# Designing a minibinder against the flagellar chaperone FliS

Our target was the flagellar secretion chaperone FliS from Candidatus Caldatribacterium.

Target sequence: MNAYGAMLVRNYQENSVNTASPVRLVVLLYQGAIRALRLAGCYFQDGDSVKAHSEVLQAEKIVLELIGALNFKEGGEIARNLFQLYQFILKQCALVEAESARELIPSLVRILEGLKEAWQEIEKNGPKITGSV

Starting binder sequence: DDDDEEAFSRLSPEGKEIVRRFRASFSAFMRAVEDDDDNVEEAALELIRLLKEMAKSGIEYEFNFAAAAV

Every structure and binding effect here was computed rather than measured.

## 1. M30F+A55K+Y61R+A68V

We began with four binder positions. M30, on helix 2, touched target Q84, while A55, on helix 3, met A118, I122 and N125. In the binder's tail, Y61 contacted target E77 and I78, and A68 grazed A69 through N71. The mutant was expected to reduce affinity sharply. It gave no reliable bound structure, so we could not single out a cause.

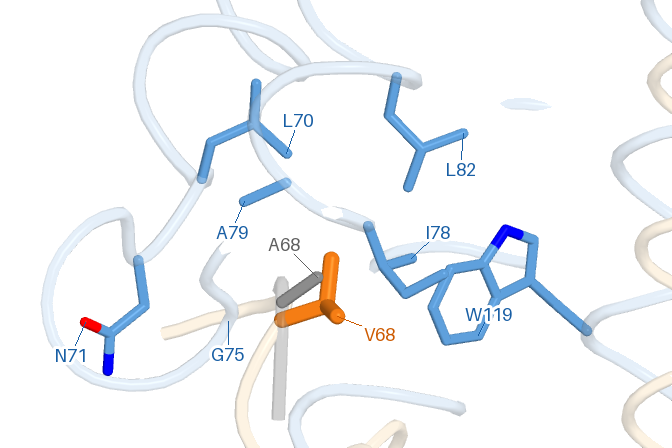
A68V near target L70, N71 and W119, with the old side chain gray, the new one orange and target residues blue. Throughout, dashed lines are the polar contacts of just the one model drawn; the discussion ignores those that don't recur across predictions.

## 2. A55K+E60T

Binder A55 nestled against target A118 and I122, its backbone hydrogen-bonding to N125; E60, in the tail, had no regular partner. Here too, we expected a large reduction in affinity. The lysine kept only I122, and the threonine found nothing. A long, charged side chain probably fitted poorly where a methyl group had sufficed.

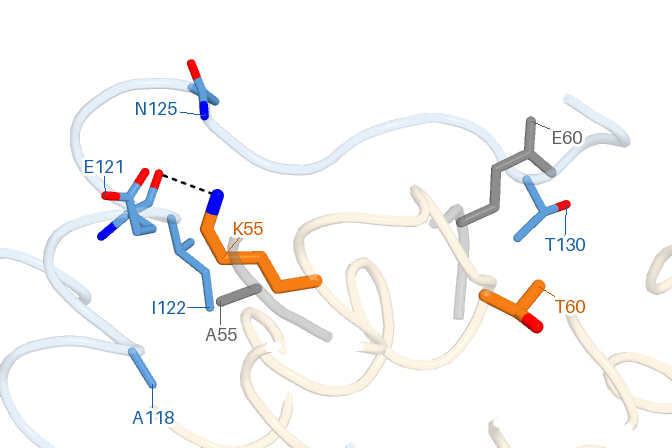
A55K+E60T with target A118, E121, I122 and N125.

## 3. E6F+F26W

On binder helix 1, E6 made no lasting target contact, while F26, on helix 2, rested against target N81 and Q84. This pair was expected to reduce affinity. F6 remained unengaged, and W26 hydrogen-bonded to N81 and traded Q84 for L85. The larger ring may have fitted less well, even with its added bond.

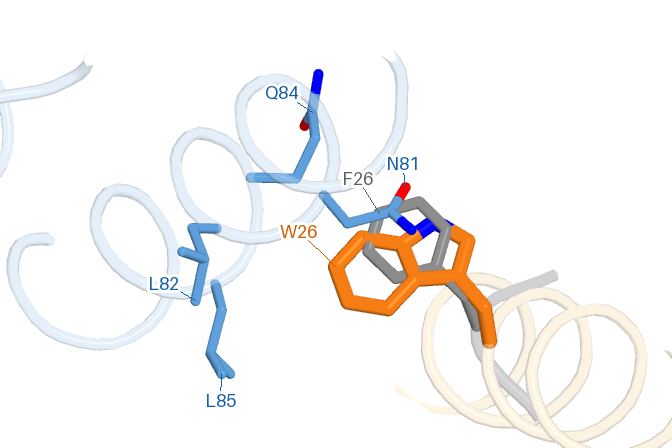
F26W beside target N81, Q84 and L85.

## 4. R10Y+A55L

Binder R10, on helix 1, had no consistent partner, and A55 occupied its spot by target A118 and I122. Affinity was expected to fall. Y10 stayed out of the interface. L55 kept both greasy contacts but not the N125 bond, and binder D4 and Y61 lost their hydrogen bonds to target E77. As with lysine, extra bulk at 55 was a plausible cause.

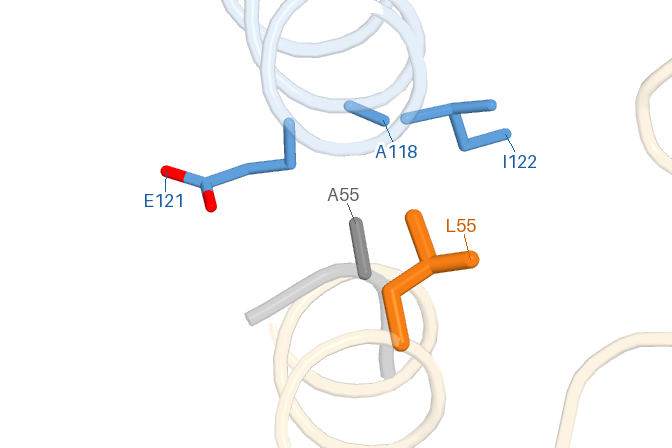
A55L beside target A118, E121 and I122.

## 5. M30S+E60R+A68G

Binder M30 leaned on target Q84; in the tail, E60 was free and A68 brushed A69 through N71. The expected result was a steep reduction in affinity. S30 hydrogen-bonded to Q84, R60 and G68 made only glancing contacts, and Y61 lost its bond to target E77. Losing methionine's bulk, or loosening the tail with glycine, might have been responsible.

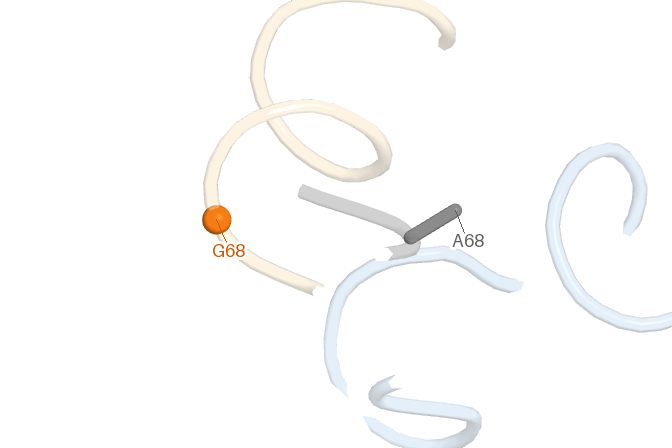
A68G, with the old binder laid onto the new pose and no target residue close enough to draw.

## 6. E62R+A67L

Both positions lay in the binder's tail, where E62 had no stable partner and A67 skimmed target N71 and E74. The mutant was expected to enhance affinity, and it became our baseline.

R62 hydrogen-bonded to the backbone of target K73 and E74, while L67 reached a hydrophobic patch formed by P22, V23, V26 and W119. Binder F63 also settled against target I78 and A118. Arginine likely suited this acidic neighborhood, and leucine could bury surface beyond alanine's reach, though we could not divide the credit.

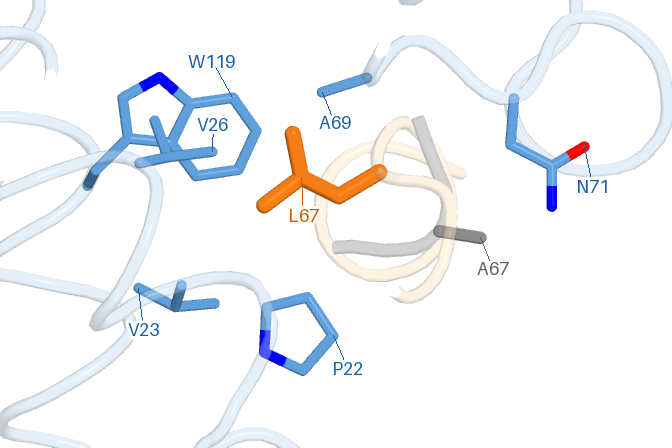
A67L near target P22, V23, V26 and W119, with the old binder laid onto the new pose.

## 7. F22L+L51V+F65M

Binder F22, on helix 2, touched target I78 and N81. L51, on helix 3, lightly met L82, L115 and A118, and F65, in the tail, lay against E74. Together, the substitutions were expected to enhance affinity, so we carried all three forward.

L22 withdrew from the target, V51 engaged A118, and M65 kept E74 while forming a backbone hydrogen bond with G75. Smaller or more flexible side chains may have let the tail settle, since binder A66 now reached target I78.

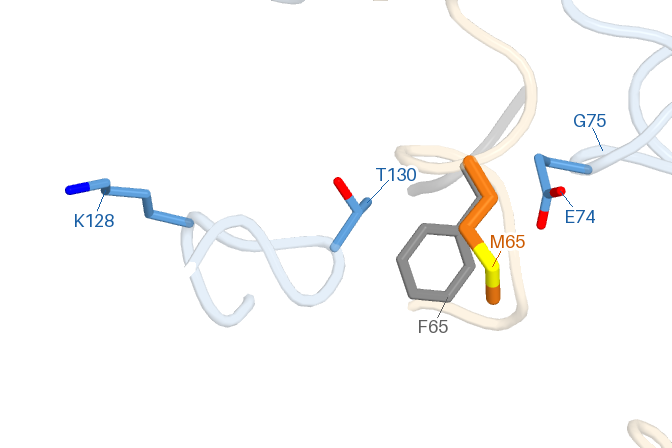
F65M beside target E74 and G75.

## 8. E41Y+I48M+R62W+N64K

On binder helix 3, E41 hydrogen-bonded to target S107 and formed a salt bridge with R110, while I48 covered I111, G114 and L115. In the tail, R62 bonded to the backbone of E74, and N64 grazed V23, I122 and P127. We expected this combination to reduce affinity substantially.

The binder shifted. Y41 spread toward target F88, Q92 and L104, M48 added L85, W62 moved to I78, and K64 hardly engaged. The added packing apparently could not repay the altered fit and the lost polar bonds of E41 and R62.

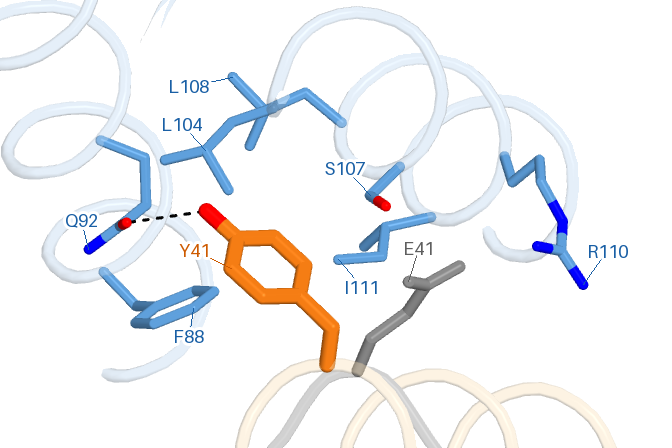
E41Y among target F88, Q92, L104, S107 and R110.

## 9. I48V+V51L+N64H+V70I

Binder I48 met target I111, G114 and L115, and V51 met A118. In the tail, N64 made only faint contacts and V70 had no lasting ones. An enhancement of affinity was expected, and this mutant became the baseline.

V48 exchanged target I111 for L85, the restored L51 lightly lined the hydrophobic surface around L82, H64 rested on I122, and I70 brushed Y12, L25 and A69. Shrinking position 48 while enlarging 51 perhaps distributed the bulk better, although E41 lost its salt bridge to target R110.

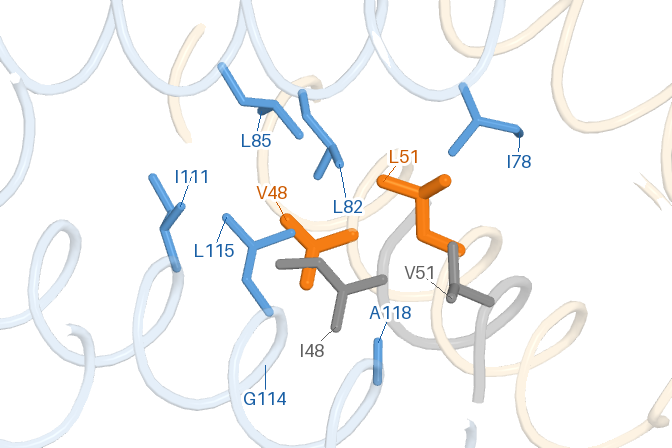
I48V+V51L facing target L82, L85, G114, L115 and A118.

## 10. M30F+A44I+K52Y+F63Y

Binder M30 touched target Q84. On helix 3, A44 met F88 and I111, and K52 formed a salt bridge with E117. The tail's F63 lay among target I78, A118, W119 and I122. This mutant was expected to reduce affinity greatly.

F30 kept Q84 and I44 added L85, but the binder moved, Y52 gave up the salt bridge, and Y63 left its pocket for P127. A hydroxyl may have been unwelcome in that greasy site, though crowding elsewhere could also have displaced the binder.

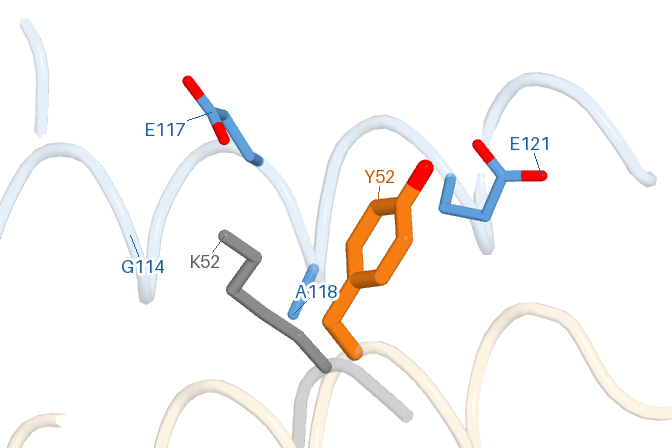
K52Y beside target E117, A118 and E121.

## 11. F29L+V48N+Y61K

Binder F29, on helix 2, covered target Q84, L85 and F88; V48 met L85, G114 and L115; and Y61 engaged E77 and I78. Expected affinity dropped sharply. No dependable complex emerged, so we had only chemistry to go on: two aromatic rings were gone, and a polar amide had replaced a valine that faced leucines.

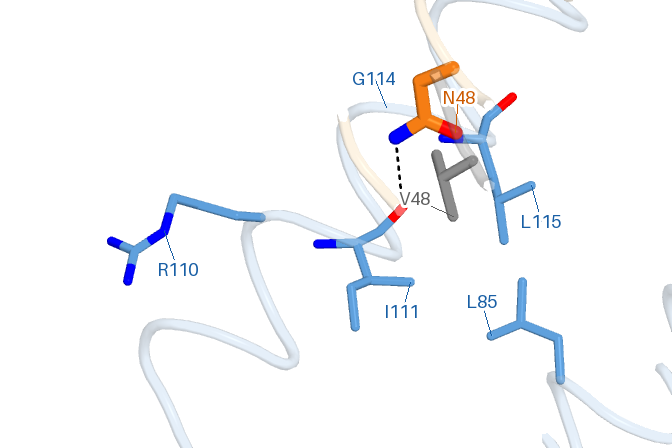
V48N with target L85, G114 and L115.

## 12. L51Y+K56P+R62D

Binder L51 sat loosely by target L82, L85 and L115, K56 on helix 3 touched E121, and R62 bonded to the backbone of K73 and E74. A major reduction in affinity was expected. Y51 hydrogen-bonded to N81, P56 only brushed K128, and D62 disengaged. Proline may have disturbed the helix, and aspartate could not donate arginine's hydrogen bonds.

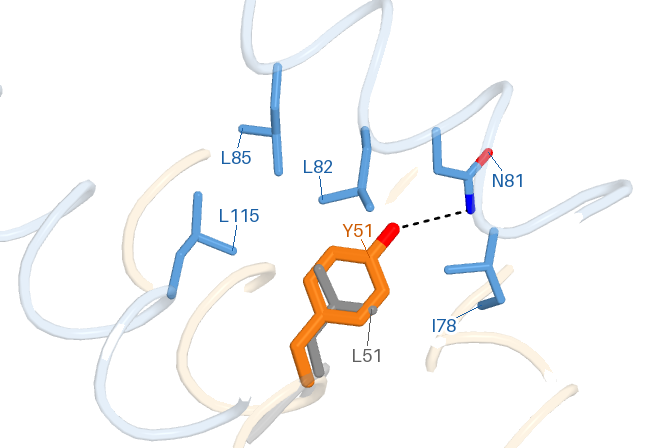
L51Y near target N81, L82 and L85.

## 13. L47I+L51F

On binder helix 3, L47 touched target L85, while L51 only skimmed the surrounding hydrophobic surface. These substitutions were expected to reduce affinity. I47 kept L85 and F51 pressed against L82, L85 and L115, but binder V48 lost L85 and E41 lost its bond to S107. Filling the space with a ring may have nudged the helix out of place.

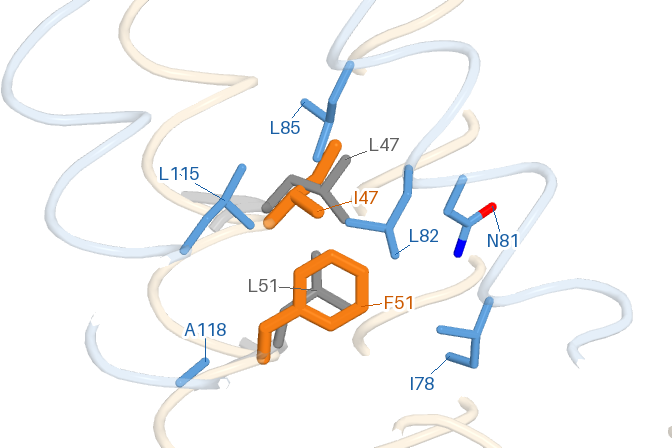
L47I+L51F facing target L82, L85 and L115.

## 14. F26Q+L45F+F63K

Binder F26 lay against target N81 and Q84, L45 on helix 3 met R110 and I111, and F63 filled its pocket by W119. We expected reduced affinity. Q26 hydrogen-bonded to N81 but lost Q84, F45 added S107, and K63 retained only I78. Like the earlier tyrosine, lysine was probably too polar for the pocket.

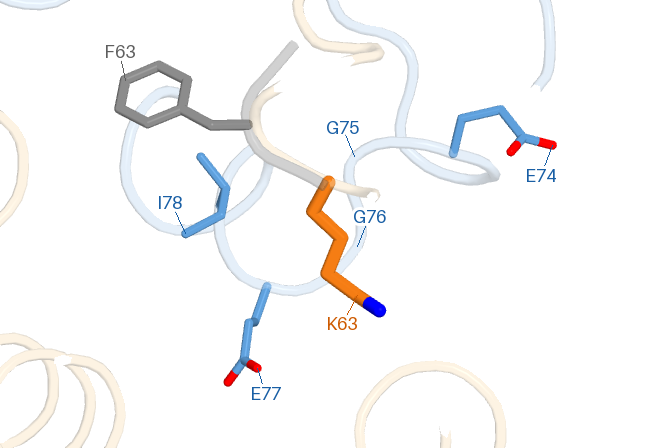
F63K near target E74, E77 and I78, with the old binder laid onto the new pose.

## 15. L22H+R62P

Binder L22 grazed target I78 and N81, while R62 held the backbone of K73 and E74. The pair was expected to lower affinity. H22 gained a hydrogen bond to N81, but P62 merely brushed the target, and binder L47 and V48 lost L85. Proline had no hydrogen to donate, which likely weakened the tail's hold.

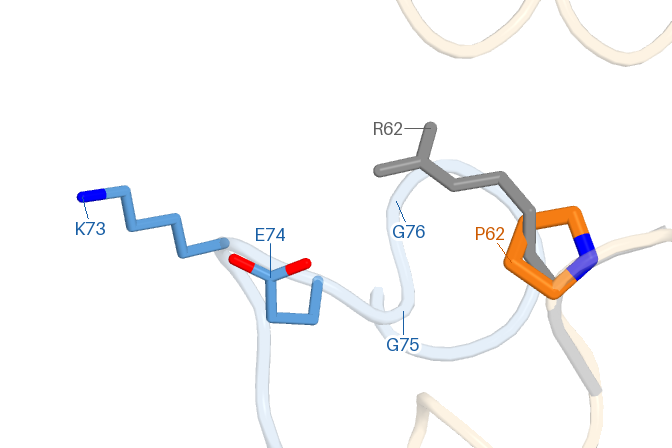
R62P beside target K73, E74 and G75.

## 16. R62D+L67Y

In the binder's tail, R62 bonded to the target backbone, and L67 covered P22, V23, V26 and W119. Reduced affinity was the expectation. Y67 hydrogen-bonded to target Y86 and the backbone of L66 but left P22 and V23, while D62 made only slight contact. With both positions changed, we could not tell whether tyrosine itself did any harm.

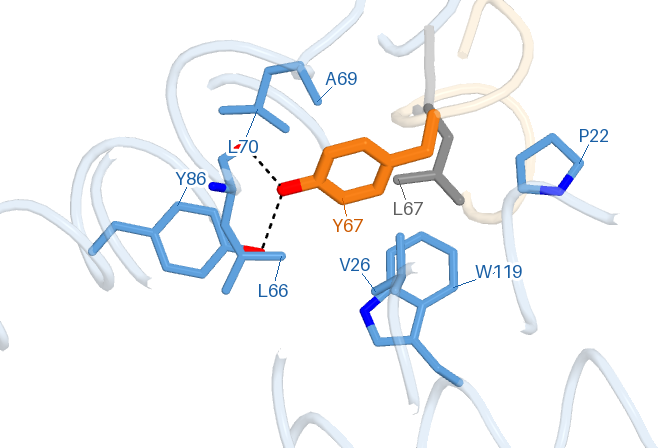
L67Y among target V26, L66, Y86 and W119.

## 17. F29M+V33E+L51F

On binder helix 2, F29 covered target Q84, L85 and F88, and V33 skimmed F88 and K91; L51 remained loosely seated near L82. This set was expected to reduce affinity severely.

The contacts did little to explain it. M29 kept the same partners, E33 formed a salt bridge with K91, and F51 packed more extensively, although binder M54 lost target I78. Crowding at 51 and the missing ring at 29 were possible causes.

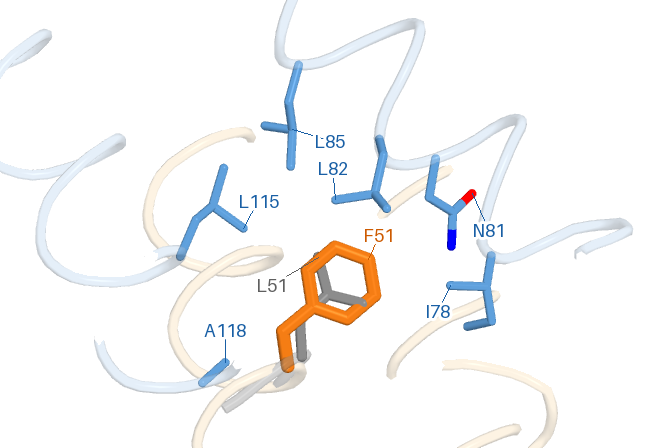
L51F among target I78, N81, L82, L85 and L115.

## 18. K56R+R62E

Binder K56 touched target E121, and R62 donated its hydrogen bonds to K73 and E74. The mutant was expected to reduce affinity. R56 preserved the E121 contact, whereas E62 only grazed E74 and G75. Since the change at 56 was conservative, the likelier cause was returning an acid to a position beside target E74.

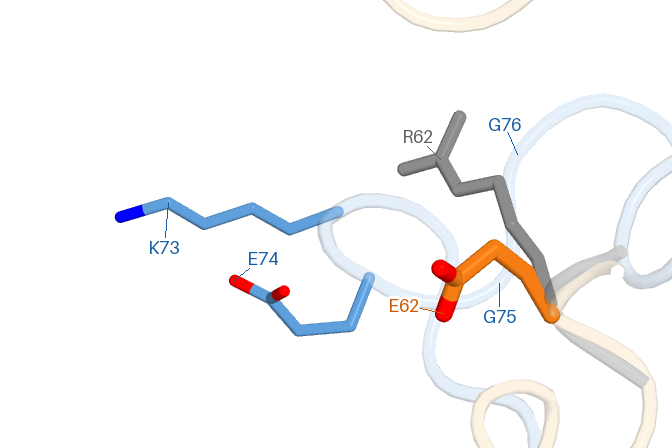
R62E beside target K73, E74 and G75.

## 19. L22A+E41D+K56L

Binder L22 brushed target I78 and N81, E41 hydrogen-bonded to S107, and K56 rested against E121. Once more, affinity was expected to decline. A22 lost touch, while D41 and L56 kept their partners. Backbone bonds from binder A55 to target N125 and from binder A68 to target A69 disappeared, but the contacts offered no clear reason why.

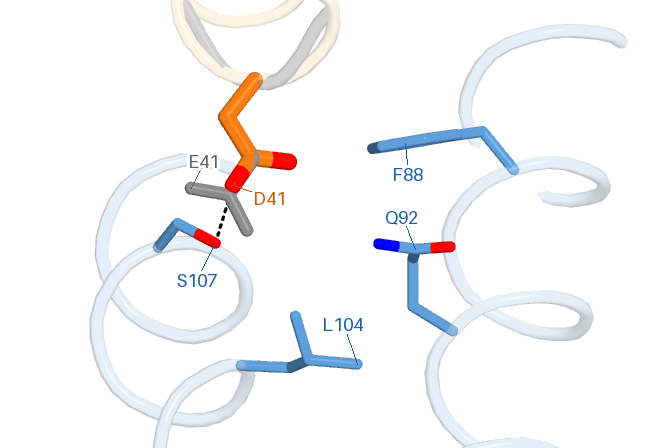
E41D near target F88, Q92, L104 and S107.

## What the predictions favored

The best design was mutant 9, which was expected to enhance affinity greatly over the start. It carried F22L+I48V+E62R+N64H+F65M+A67L+V70I, with position 51 back at leucine, and its interface was predicted with confidence.

Final binder sequence: DDDDEEAFSRLSPEGKEIVRRLRASFSAFMRAVEDDDDNVEEAALELVRLLKEMAKSGIEYRFHMALAAI

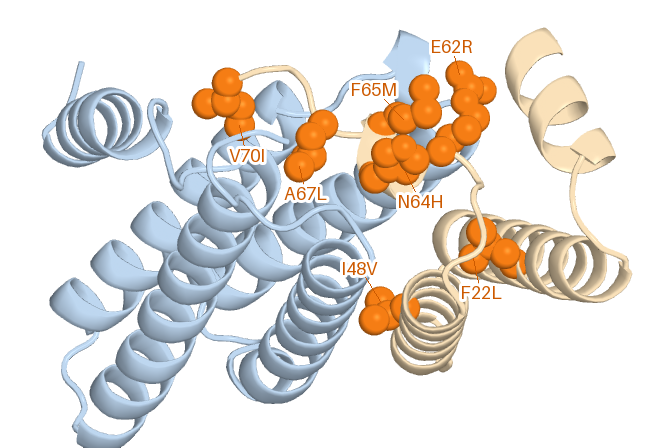
The final complex, with the target pale blue, the binder pale orange and side chains that differ from the start as orange spheres.

Substitutions always came in groups, so our lessons were inferences. On the binder's helices, the predictions favored phenylalanines at 26 and 29 against target N81, Q84, L85 and F88, and compact aliphatic residues at 44, 48, 51 and 55 along the surface from L85 to I122. Around that core, E41 hydrogen-bonded to target S107, K52 paired with E117, and R23 with E77.

In the tail, they favored tyrosine at 61 for target E77 and I78, arginine at 62 for the backbone of K73 and E74, phenylalanine at 63 for the pocket by W119, and leucine at 67 for the patch around V23.

They disfavored bulk at binder 55, aromatic rings at 51, polar groups at 48 or 63, and replacing Y61 or R62. A new hydrogen bond or salt bridge was often not enough: the modelled target preferred a snug hydrophobic fit, with the tail anchored alongside it.